Interviewer: The target is a DUF4806 domain-containing protein from ants (Formicidae), possibly a single domain of it, and the binder is a nanobody.

Target sequence: MLRMQAASNVMLKNITERLKKIEAAIKNRGQNVEEVNDNLIAPFLPLNAIDIVKEFDALLKMSHDTTRQFKHLISKTGGNNARDGIHRIFKKTFTNECAMKCSWKGHRNNFQVSNLHLTQIIKRQVIMRFTTCTEGEFDFITAEWFRFAQQRYKREKSKEIIMEENTEDD

Starting nanobody: QVQLQESGGGLVQAGGSLRLSCAASGSGLFIYEMGWYRQAPGKQRELVAVIVGQKIDYADSVKGRFTISRDNAKNTVYLQMDSLRPEDTAVYYCNAILILDPSQDYWGQGTQVTVSS

In silico complex, binder last:
């Protein structure tokens, strides 16, 4: 009886330690602990469909951890000036295929992006980093980036065709 | 919270196809990692496919044969199963894991898939 209870206590301790390891692993999957990682944003980026844009924007609104990860991605994105920085950030955030279905104000049945939480986060981070960039300048550059998305998409598809032809020659 | 209801299981000959559906209720927002799991008799439950955001992943044993998809308007996740084999015989379960708190996971009741040779 006493030896069986002692063995059960050791087993319970081992199970408890394994449960703690499993809980920590689950927590790391769903949360940013000490290191800034991208486990909350990576499944969504780059945004490839309007439904995904809406889902990601909702997640940013309800989750401080998701917003922190997104701000970290923005802070790591380089740029020589506001225009270059804005272009690089949106290139990492939207596919060209998705972007061509969007516009700044939502004209002509396009999905409006100017009122998204993600857009306001990007604007705030850009203006903080490039202190001479005005809100109007950000709005203009961003609207232009979306306006030309179809042209970028066509160039992207043309490059894919050229690369496929070159690899076939080998 | 979310409630999950699977459908579409049944008996099919090897080489055939089935489409499983998982209807979700209780939330208007799709903030879950959605997955399909299966359990054959005497075996442990195993991951088949998962979708979260735009990312999809499959178990090696089903790659190229199974396709997970999501219809946000119907709040439904699908598993299209093609080129079915007898070893695919199992109870298939739908799972939802809350992205922001993975300790909150939800399971459907399961649907039987039987593949005869």

How does this design sit on the target?

Designer: The structures and all effects on binding are computed predictions, not measurements. With each chain numbered sequentially, the nanobody's CDR1 rests against a target helix, Phe30 on Glu55 and Ile31 on Met62. In CDR2, Val52 and Lys55 touch the target's Pro43. Binder Gln54 forms a backbone-to-backbone hydrogen bond with that proline, lies against target Phe44, Asn48 and Ile52, and hydrogen bonds to the backbone of Leu45, Pro46 and Asn48, as well as the Asn48 side chain.

In CDR3, Ile99 meets target Phe44, and Leu100 meets target Leu59 and Ser63. The framework engages target Glu55 through a salt bridge from Arg70 and a hydrogen bond from Asn72.

Interviewer: With that nanobody as the parent sequence, what comes of changing phenylalanine 30 to tyrosine and glutamine 54 to asparagine?

Designer: This candidate is expected to reduce affinity greatly. Tyrosine adds a hydroxyl to the ring beside target Glu55, and asparagine shortens the amide side chain reaching toward target Asn48. No reliable pose emerges, so neither replacement can be singled out.

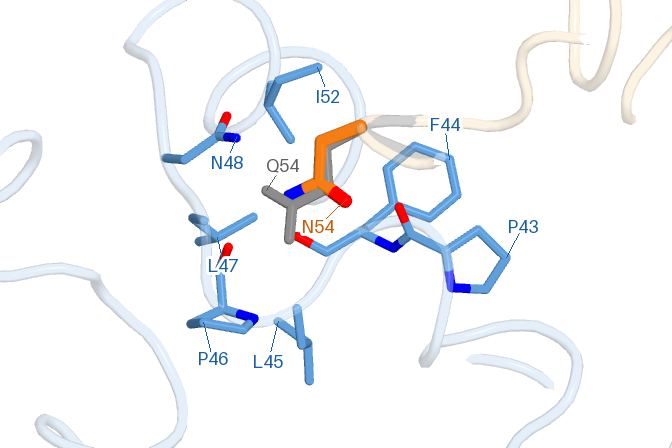
Glutamine 54 to asparagine, overlaid on the parent's pose near target Pro43, Phe44 and Asn48, with the old side chain gray, the new one orange and target residues blue. In every panel, a dashed line is a polar contact in that particular model; the text follows the consensus of the predictions, so the two can differ.

Interviewer: What about isoleucine 99 to arginine with proline 102 to alanine?

Designer: Predicted affinity falls sharply, and the binder's placement becomes uncertain. A charge replaces the hydrocarbon that touched target Phe44, which may be costly. Binder Pro102 has no lasting target contact, though removing a proline can loosen a loop.

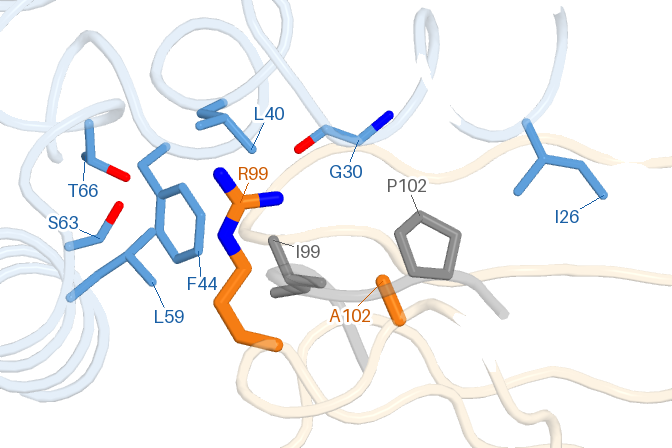
Isoleucine 99 to arginine and proline 102 to alanine, overlaid on the parent's pose near target Leu40, Phe44 and Leu59.

Interviewer: And phenylalanine 30 to arginine with valine 52 to phenylalanine?

Designer: A large reduction in affinity is expected. Arginine might seem a natural partner for target Glu55, but there is no dependable pose to support that pairing. Losing the binder's ring at 30 or crowding target Pro43 could each contribute.

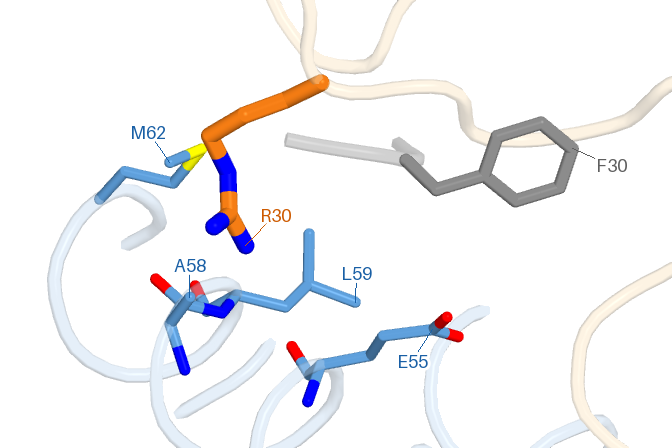
Phenylalanine 30 to arginine, overlaid on the parent's pose beside target Glu55, Ala58, Leu59 and Met62.

Interviewer: Suppose the replacements are isoleucine 97 to threonine and isoleucine 99 to glutamate?

Designer: They are expected to reduce affinity severely, and the complex has no clear arrangement. Binder Ile97 makes no consistent contact, while Ile99 leans on target Phe44. An acid would plausibly suit that aromatic surface poorly, although the effects are not separated.

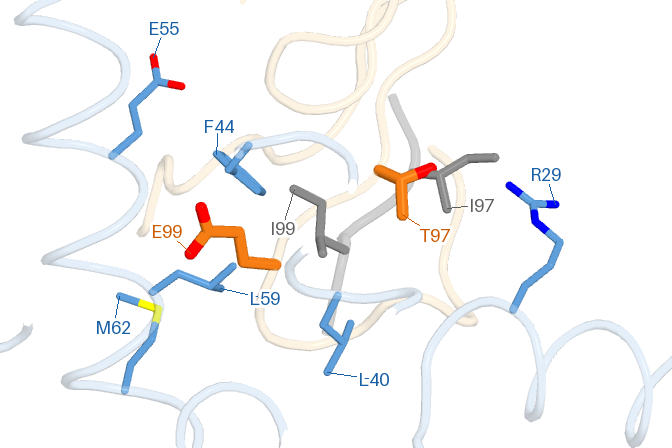
Isoleucine 97 to threonine and isoleucine 99 to glutamate, overlaid on the parent's pose near target Leu40, Phe44 and Leu59.

Interviewer: How do phenylalanine 30 to leucine and isoleucine 31 to valine fare?

Designer: Expected affinity is reduced. Both side chains shrink and the pose shifts: binder residue 30 moves from target Glu55 to Met62, and residue 31 from Met62 to Phe44 and Glu55. Binder Asn72 picks up target Asp51, but Gln54 loses target Ile52 and its bond to the Asn48 backbone. Even conservative changes in one loop can disturb another.

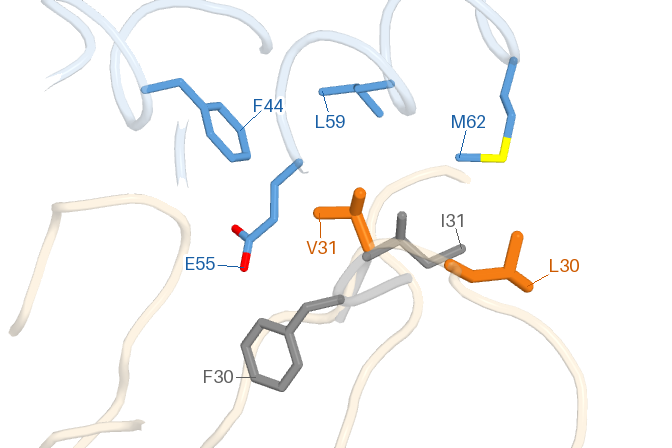
Phenylalanine 30 to leucine and isoleucine 31 to valine near target Phe44, Glu55 and Met62, with the parent overlaid on the new pose.

Interviewer: What happens with leucine 100 to aspartate and proline 102 to tyrosine?

Designer: The pair is expected to reduce affinity markedly. The binder gives up the leucine resting on target Leu59 and Ser63 and alters its loop at 102. Lost hydrophobic packing is a reasonable guess, but no trustworthy pose is available to check it.

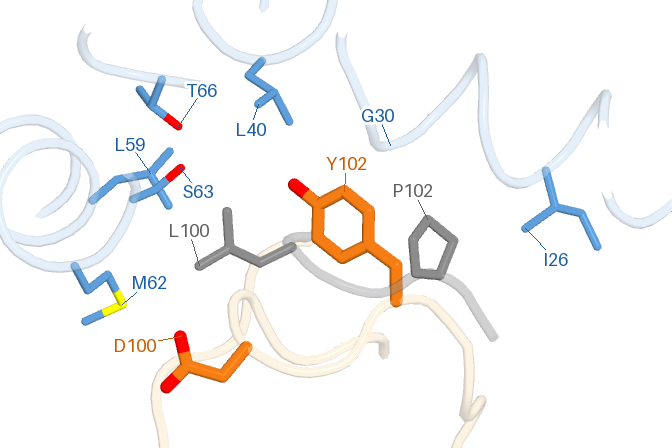
Leucine 100 to aspartate and proline 102 to tyrosine, overlaid on the parent's pose near target Leu59, Met62 and Ser63.

Interviewer: And lysine 55 to histidine with serine 103 to glycine?

Designer: Affinity is predicted to drop steeply. A ring replaces the flexible chain against target Pro43, and glycine may slacken CDR3 at a position without regular target contact. The placement is unresolved, so the cause is too.

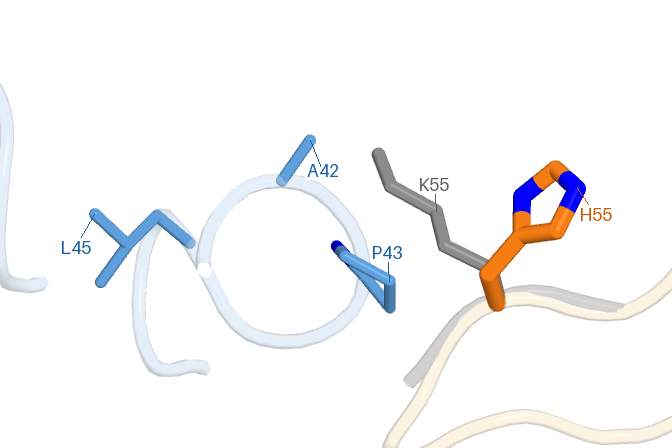
Lysine 55 to histidine, overlaid on the parent's pose beside target Ala42, Pro43 and Leu45.

Interviewer: What of leucine 29 to valine with lysine 55 to threonine?

Designer: Greatly reduced affinity is expected here too, with no settled pose. Threonine may be too short to cover target Pro43 as lysine does. Binder Leu29 has no persistent target contact, but could help shape CDR1.

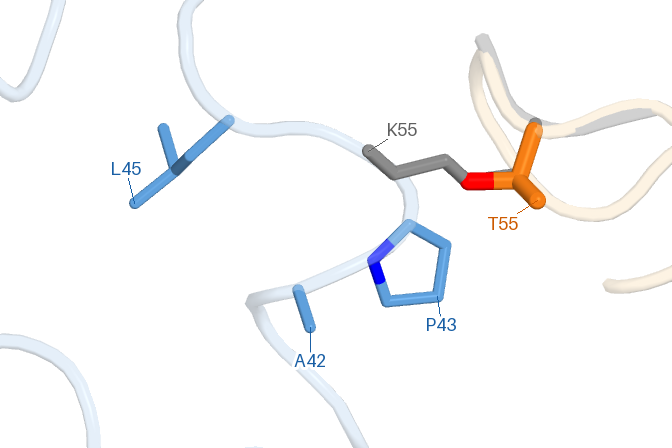
Lysine 55 to threonine, overlaid on the parent's pose beside target Ala42, Pro43 and Leu45.

Interviewer: How about valine 52 to tyrosine and lysine 55 to asparagine?

Designer: This candidate is expected to reduce affinity. In a shifted pose, both positions still touch target Pro43, and the tyrosine also reaches Phe44. Those contacts do not explain the decline.

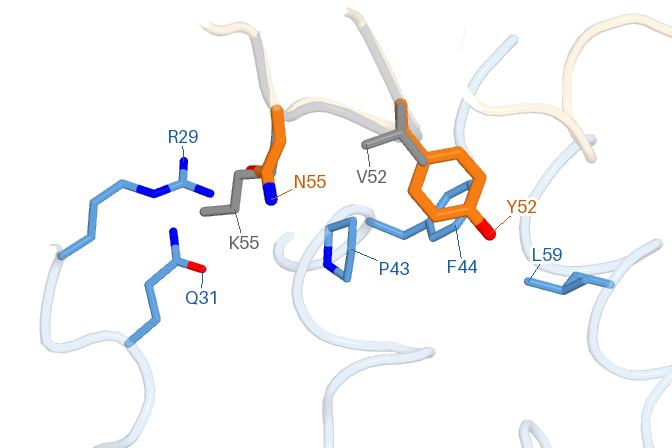
Valine 52 to tyrosine and lysine 55 to asparagine near target Pro43 and Phe44, with the parent overlaid on the new pose.

Interviewer: And valine 52 to leucine?

Designer: That replacement is expected to enhance affinity, and it enters the parent sequence. Leucine keeps target Pro43 and extends to Phe44. The pose shifts, and binder Ile99 gains target Leu40 and Leu59. A slightly longer aliphatic chain seems to fit this hydrophobic spot while letting CDR3 settle against the target.

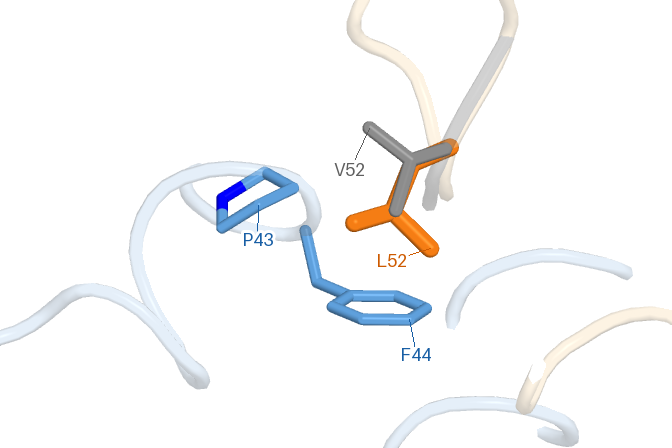
Valine 52 to leucine beside target Pro43 and Phe44, with the earlier binder overlaid on the new pose.

Interviewer: On that parent, what do glutamine 54 to asparagine and leucine 98 to asparagine do?

Designer: Together they enhance predicted affinity, and both carry forward. The pose moves again. Binder Asn54 retains the backbone bond to target Pro43 and the packing against Phe44 and Asn48. Its other hydrogen bonds now go to the backbone of Phe44 and Pro46, with those to Leu45 and Asn48 gone. Target Leu59 passes from binder Ile99 to Leu100, while binder position 98 has no stable contact before or after.

Asn54 also appeared in the unfavorable candidate with Tyr30, so the accompanying residues evidently matter, and neither replacement earns the credit alone.

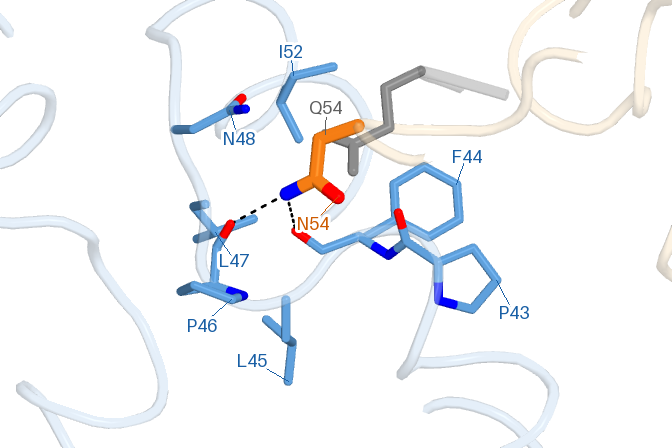
Glutamine 54 to asparagine among target Pro43, Phe44, Pro46 and Asn48.

Interviewer: What about glutamate 33 to arginine with isoleucine 97 to lysine?

Designer: Enhanced affinity is expected, so both join the parent sequence. Neither position holds a steady contact before or after, although binder Ile99 regains target Leu59. Added positive charge might complement the site's acidic residues, but direct contacts do not account for the gain.

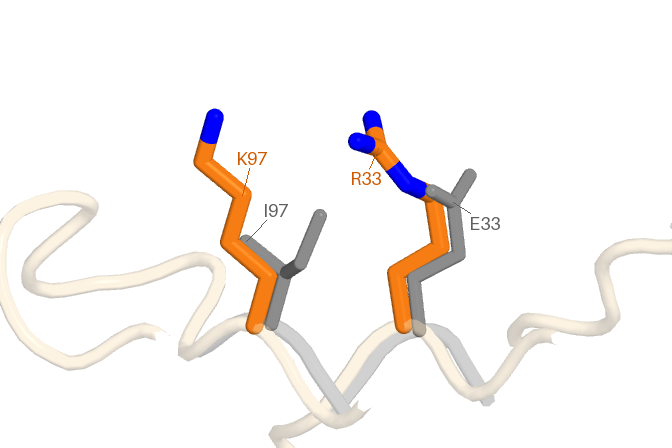
Glutamate 33 to arginine and isoleucine 97 to lysine, with no target residue near enough to draw.

Interviewer: And phenylalanine 30 to lysine with isoleucine 31 to glutamate?

Designer: These are expected to reduce affinity drastically. In the current parent, Phe30 spreads across target Glu55, Ala58, Leu59 and Met62, and Ile31 also touches Met62. Charged side chains probably suit this largely nonpolar helix face badly, and the candidate finds no convincing pose.

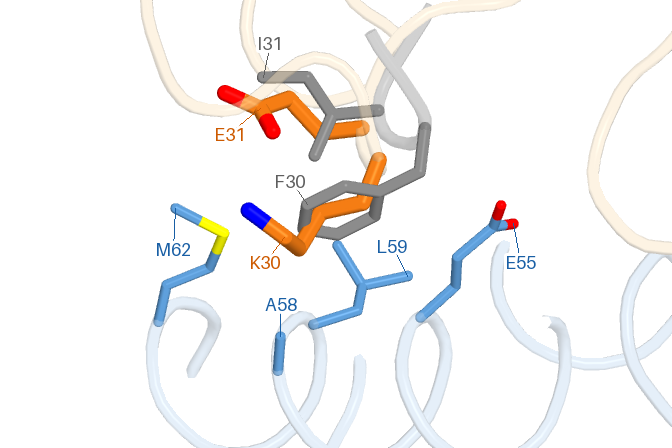
Phenylalanine 30 to lysine and isoleucine 31 to glutamate beside target Glu55, Ala58, Leu59 and Met62.

Interviewer: What does isoleucine 99 to lysine do?

Designer: It greatly reduces expected affinity. Isoleucine touches target Leu40 and Leu59, whereas lysine keeps Leu40, loses Leu59 and hydrogen bonds to Asn39. Binder Lys55 also loses the bond it makes in the parent to the target's Leu45 backbone, and Leu100 loses target Met62. The new polar contact apparently cannot repay those losses.

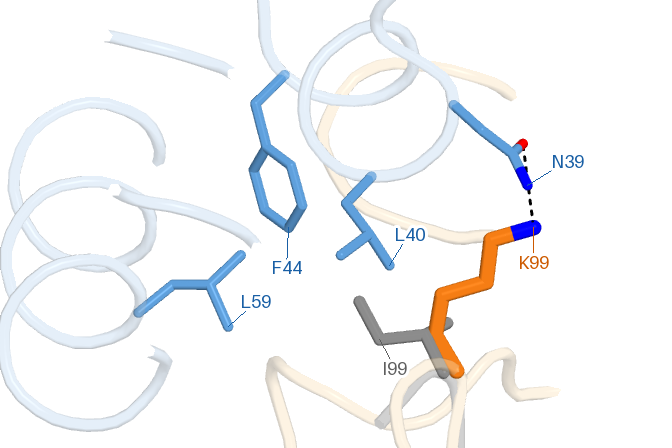
Isoleucine 99 to lysine near target Asn39, Leu40, Phe44 and Leu59.

Interviewer: Suppose the changes are leucine 52 to phenylalanine and leucine 100 to phenylalanine?

Designer: The prediction is a large reduction in affinity. Binder Phe52 still meets target Pro43 and Phe44, and Phe100 keeps target Leu40, Leu59 and Ser63 but loses Met62. Binder Ile99 comes away from both target leucines, and Lys55 loses its bond to target Leu45. The rings may be too bulky to let their neighbors sit closely.

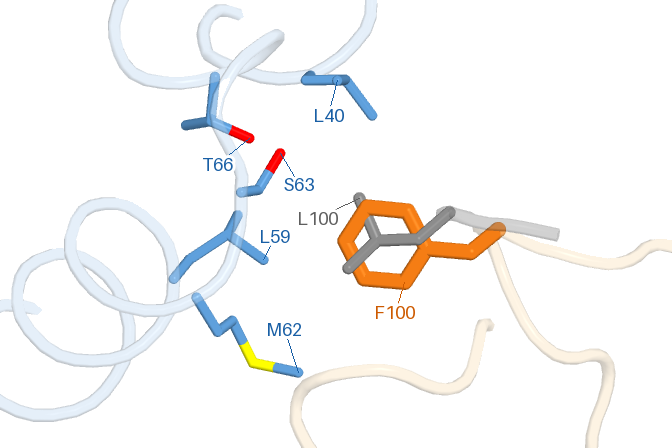
Leucine 100 to phenylalanine among target Leu40, Leu59, Met62 and Ser63.

Interviewer: How does leucine 100 to aspartate fare by itself?

Designer: It is expected to reduce affinity strongly. Packing against target Leu40, Leu59, Met62 and Ser63 gives way to a hydrogen bond with Ser63, and the new acid lies near target Asp65. Binder Ile99 also loses target Leu59. Charge repulsion probably compounds the loss of hydrophobic contact.

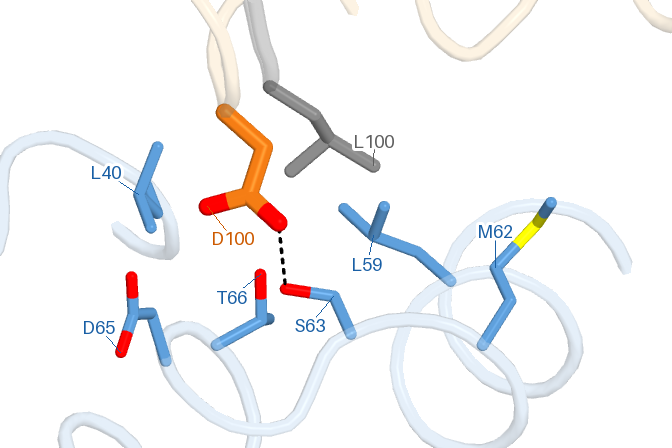
Leucine 100 to aspartate near target Leu40, Leu59, Ser63 and Asp65.

Interviewer: And phenylalanine 30 to valine?

Designer: Reduced affinity is expected. Valine touches target Glu55 but no longer covers Ala58, Leu59 or Met62. The salt bridge from binder Arg70 to target Glu55 disappears, as does the bond from binder Lys55 to target Leu45. This position seems to need size as well as hydrophobicity.

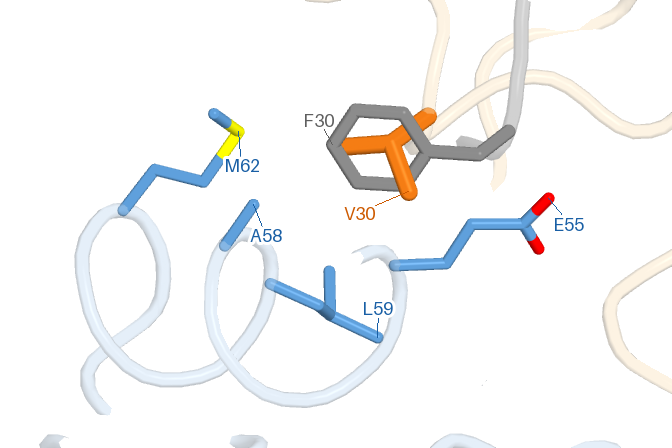
Phenylalanine 30 to valine beside target Glu55, Ala58, Leu59 and Met62.

Interviewer: What about phenylalanine 30 to arginine with leucine 52 to aspartate?

Designer: Predicted affinity is far lower, and the binder adopts a different pose. Its Arg30 leaves the helix face around target Leu59 for Pro43, Phe44 and Ile52, bonding to the Pro43 backbone. Its Asp52 leaves target Pro43 and Phe44 to touch and hydrogen bond with Asn39. These contacts appear to be poor substitutes for the parent's nonpolar fit.

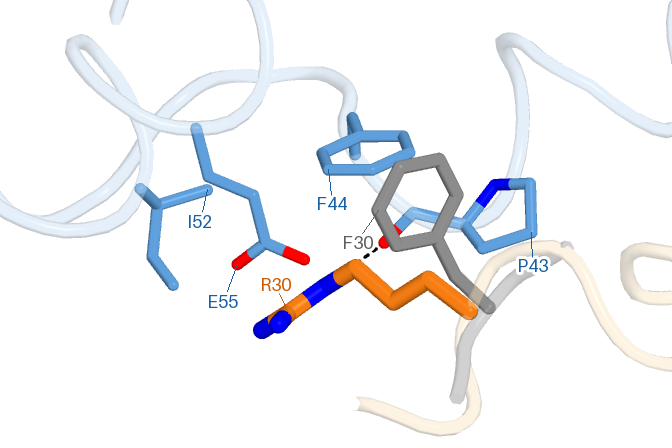
Phenylalanine 30 to arginine near target Pro43, Phe44, Ile52 and Glu55, with the parent overlaid on the new pose.

Interviewer: Which design comes out best overall?

Designer: The one combining valine 52 to leucine, glutamine 54 to asparagine, leucine 98 to asparagine, glutamate 33 to arginine and isoleucine 97 to lysine. Together these are expected to enhance affinity greatly over the start, and the interface is predicted with confidence.

Its sequence is: QVQLQESGGGLVQAGGSLRLSCAASGSGLFIYRMGWYRQAPGKQRELVAVILGNKIDYADSVKGRFTISRDNAKNTVYLQMDSLRPEDTAVYYCNAKNILDPSQDYWGQGTQVTVSS

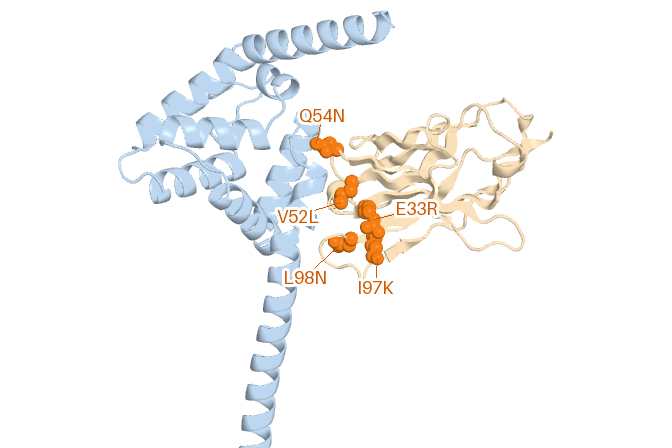
The whole final complex, with the target pale blue, the binder pale orange and side chains that differ from the start as orange spheres.

Interviewer: So what does this target want from a binder?

Designer: The predictions favor well-sized hydrophobic side chains: phenylalanine at binder position 30 and isoleucine at 31 against the target helix around Met62, leucine at 52 on target Pro43 and Phe44, and Ile99 and Leu100 over target Leu40 and Leu59. Polar support comes from binder Asn54 and Lys55 along the target backbone from Pro43 to Pro46, and from framework Arg70 and Asn72 at target Glu55. Binder Arg33 and Lys97 are favored as a pair, without steady contacts of their own.

The predictions argue against charges at binder positions 99 and 100 and a smaller side chain at 30. From paired replacements only, they also discourage charges at 30, 31 and 52, aromatic rings at 52 and 100, and giving up Lys55. On this surface, they favor keeping close nonpolar packing over trading it for a new hydrogen bond.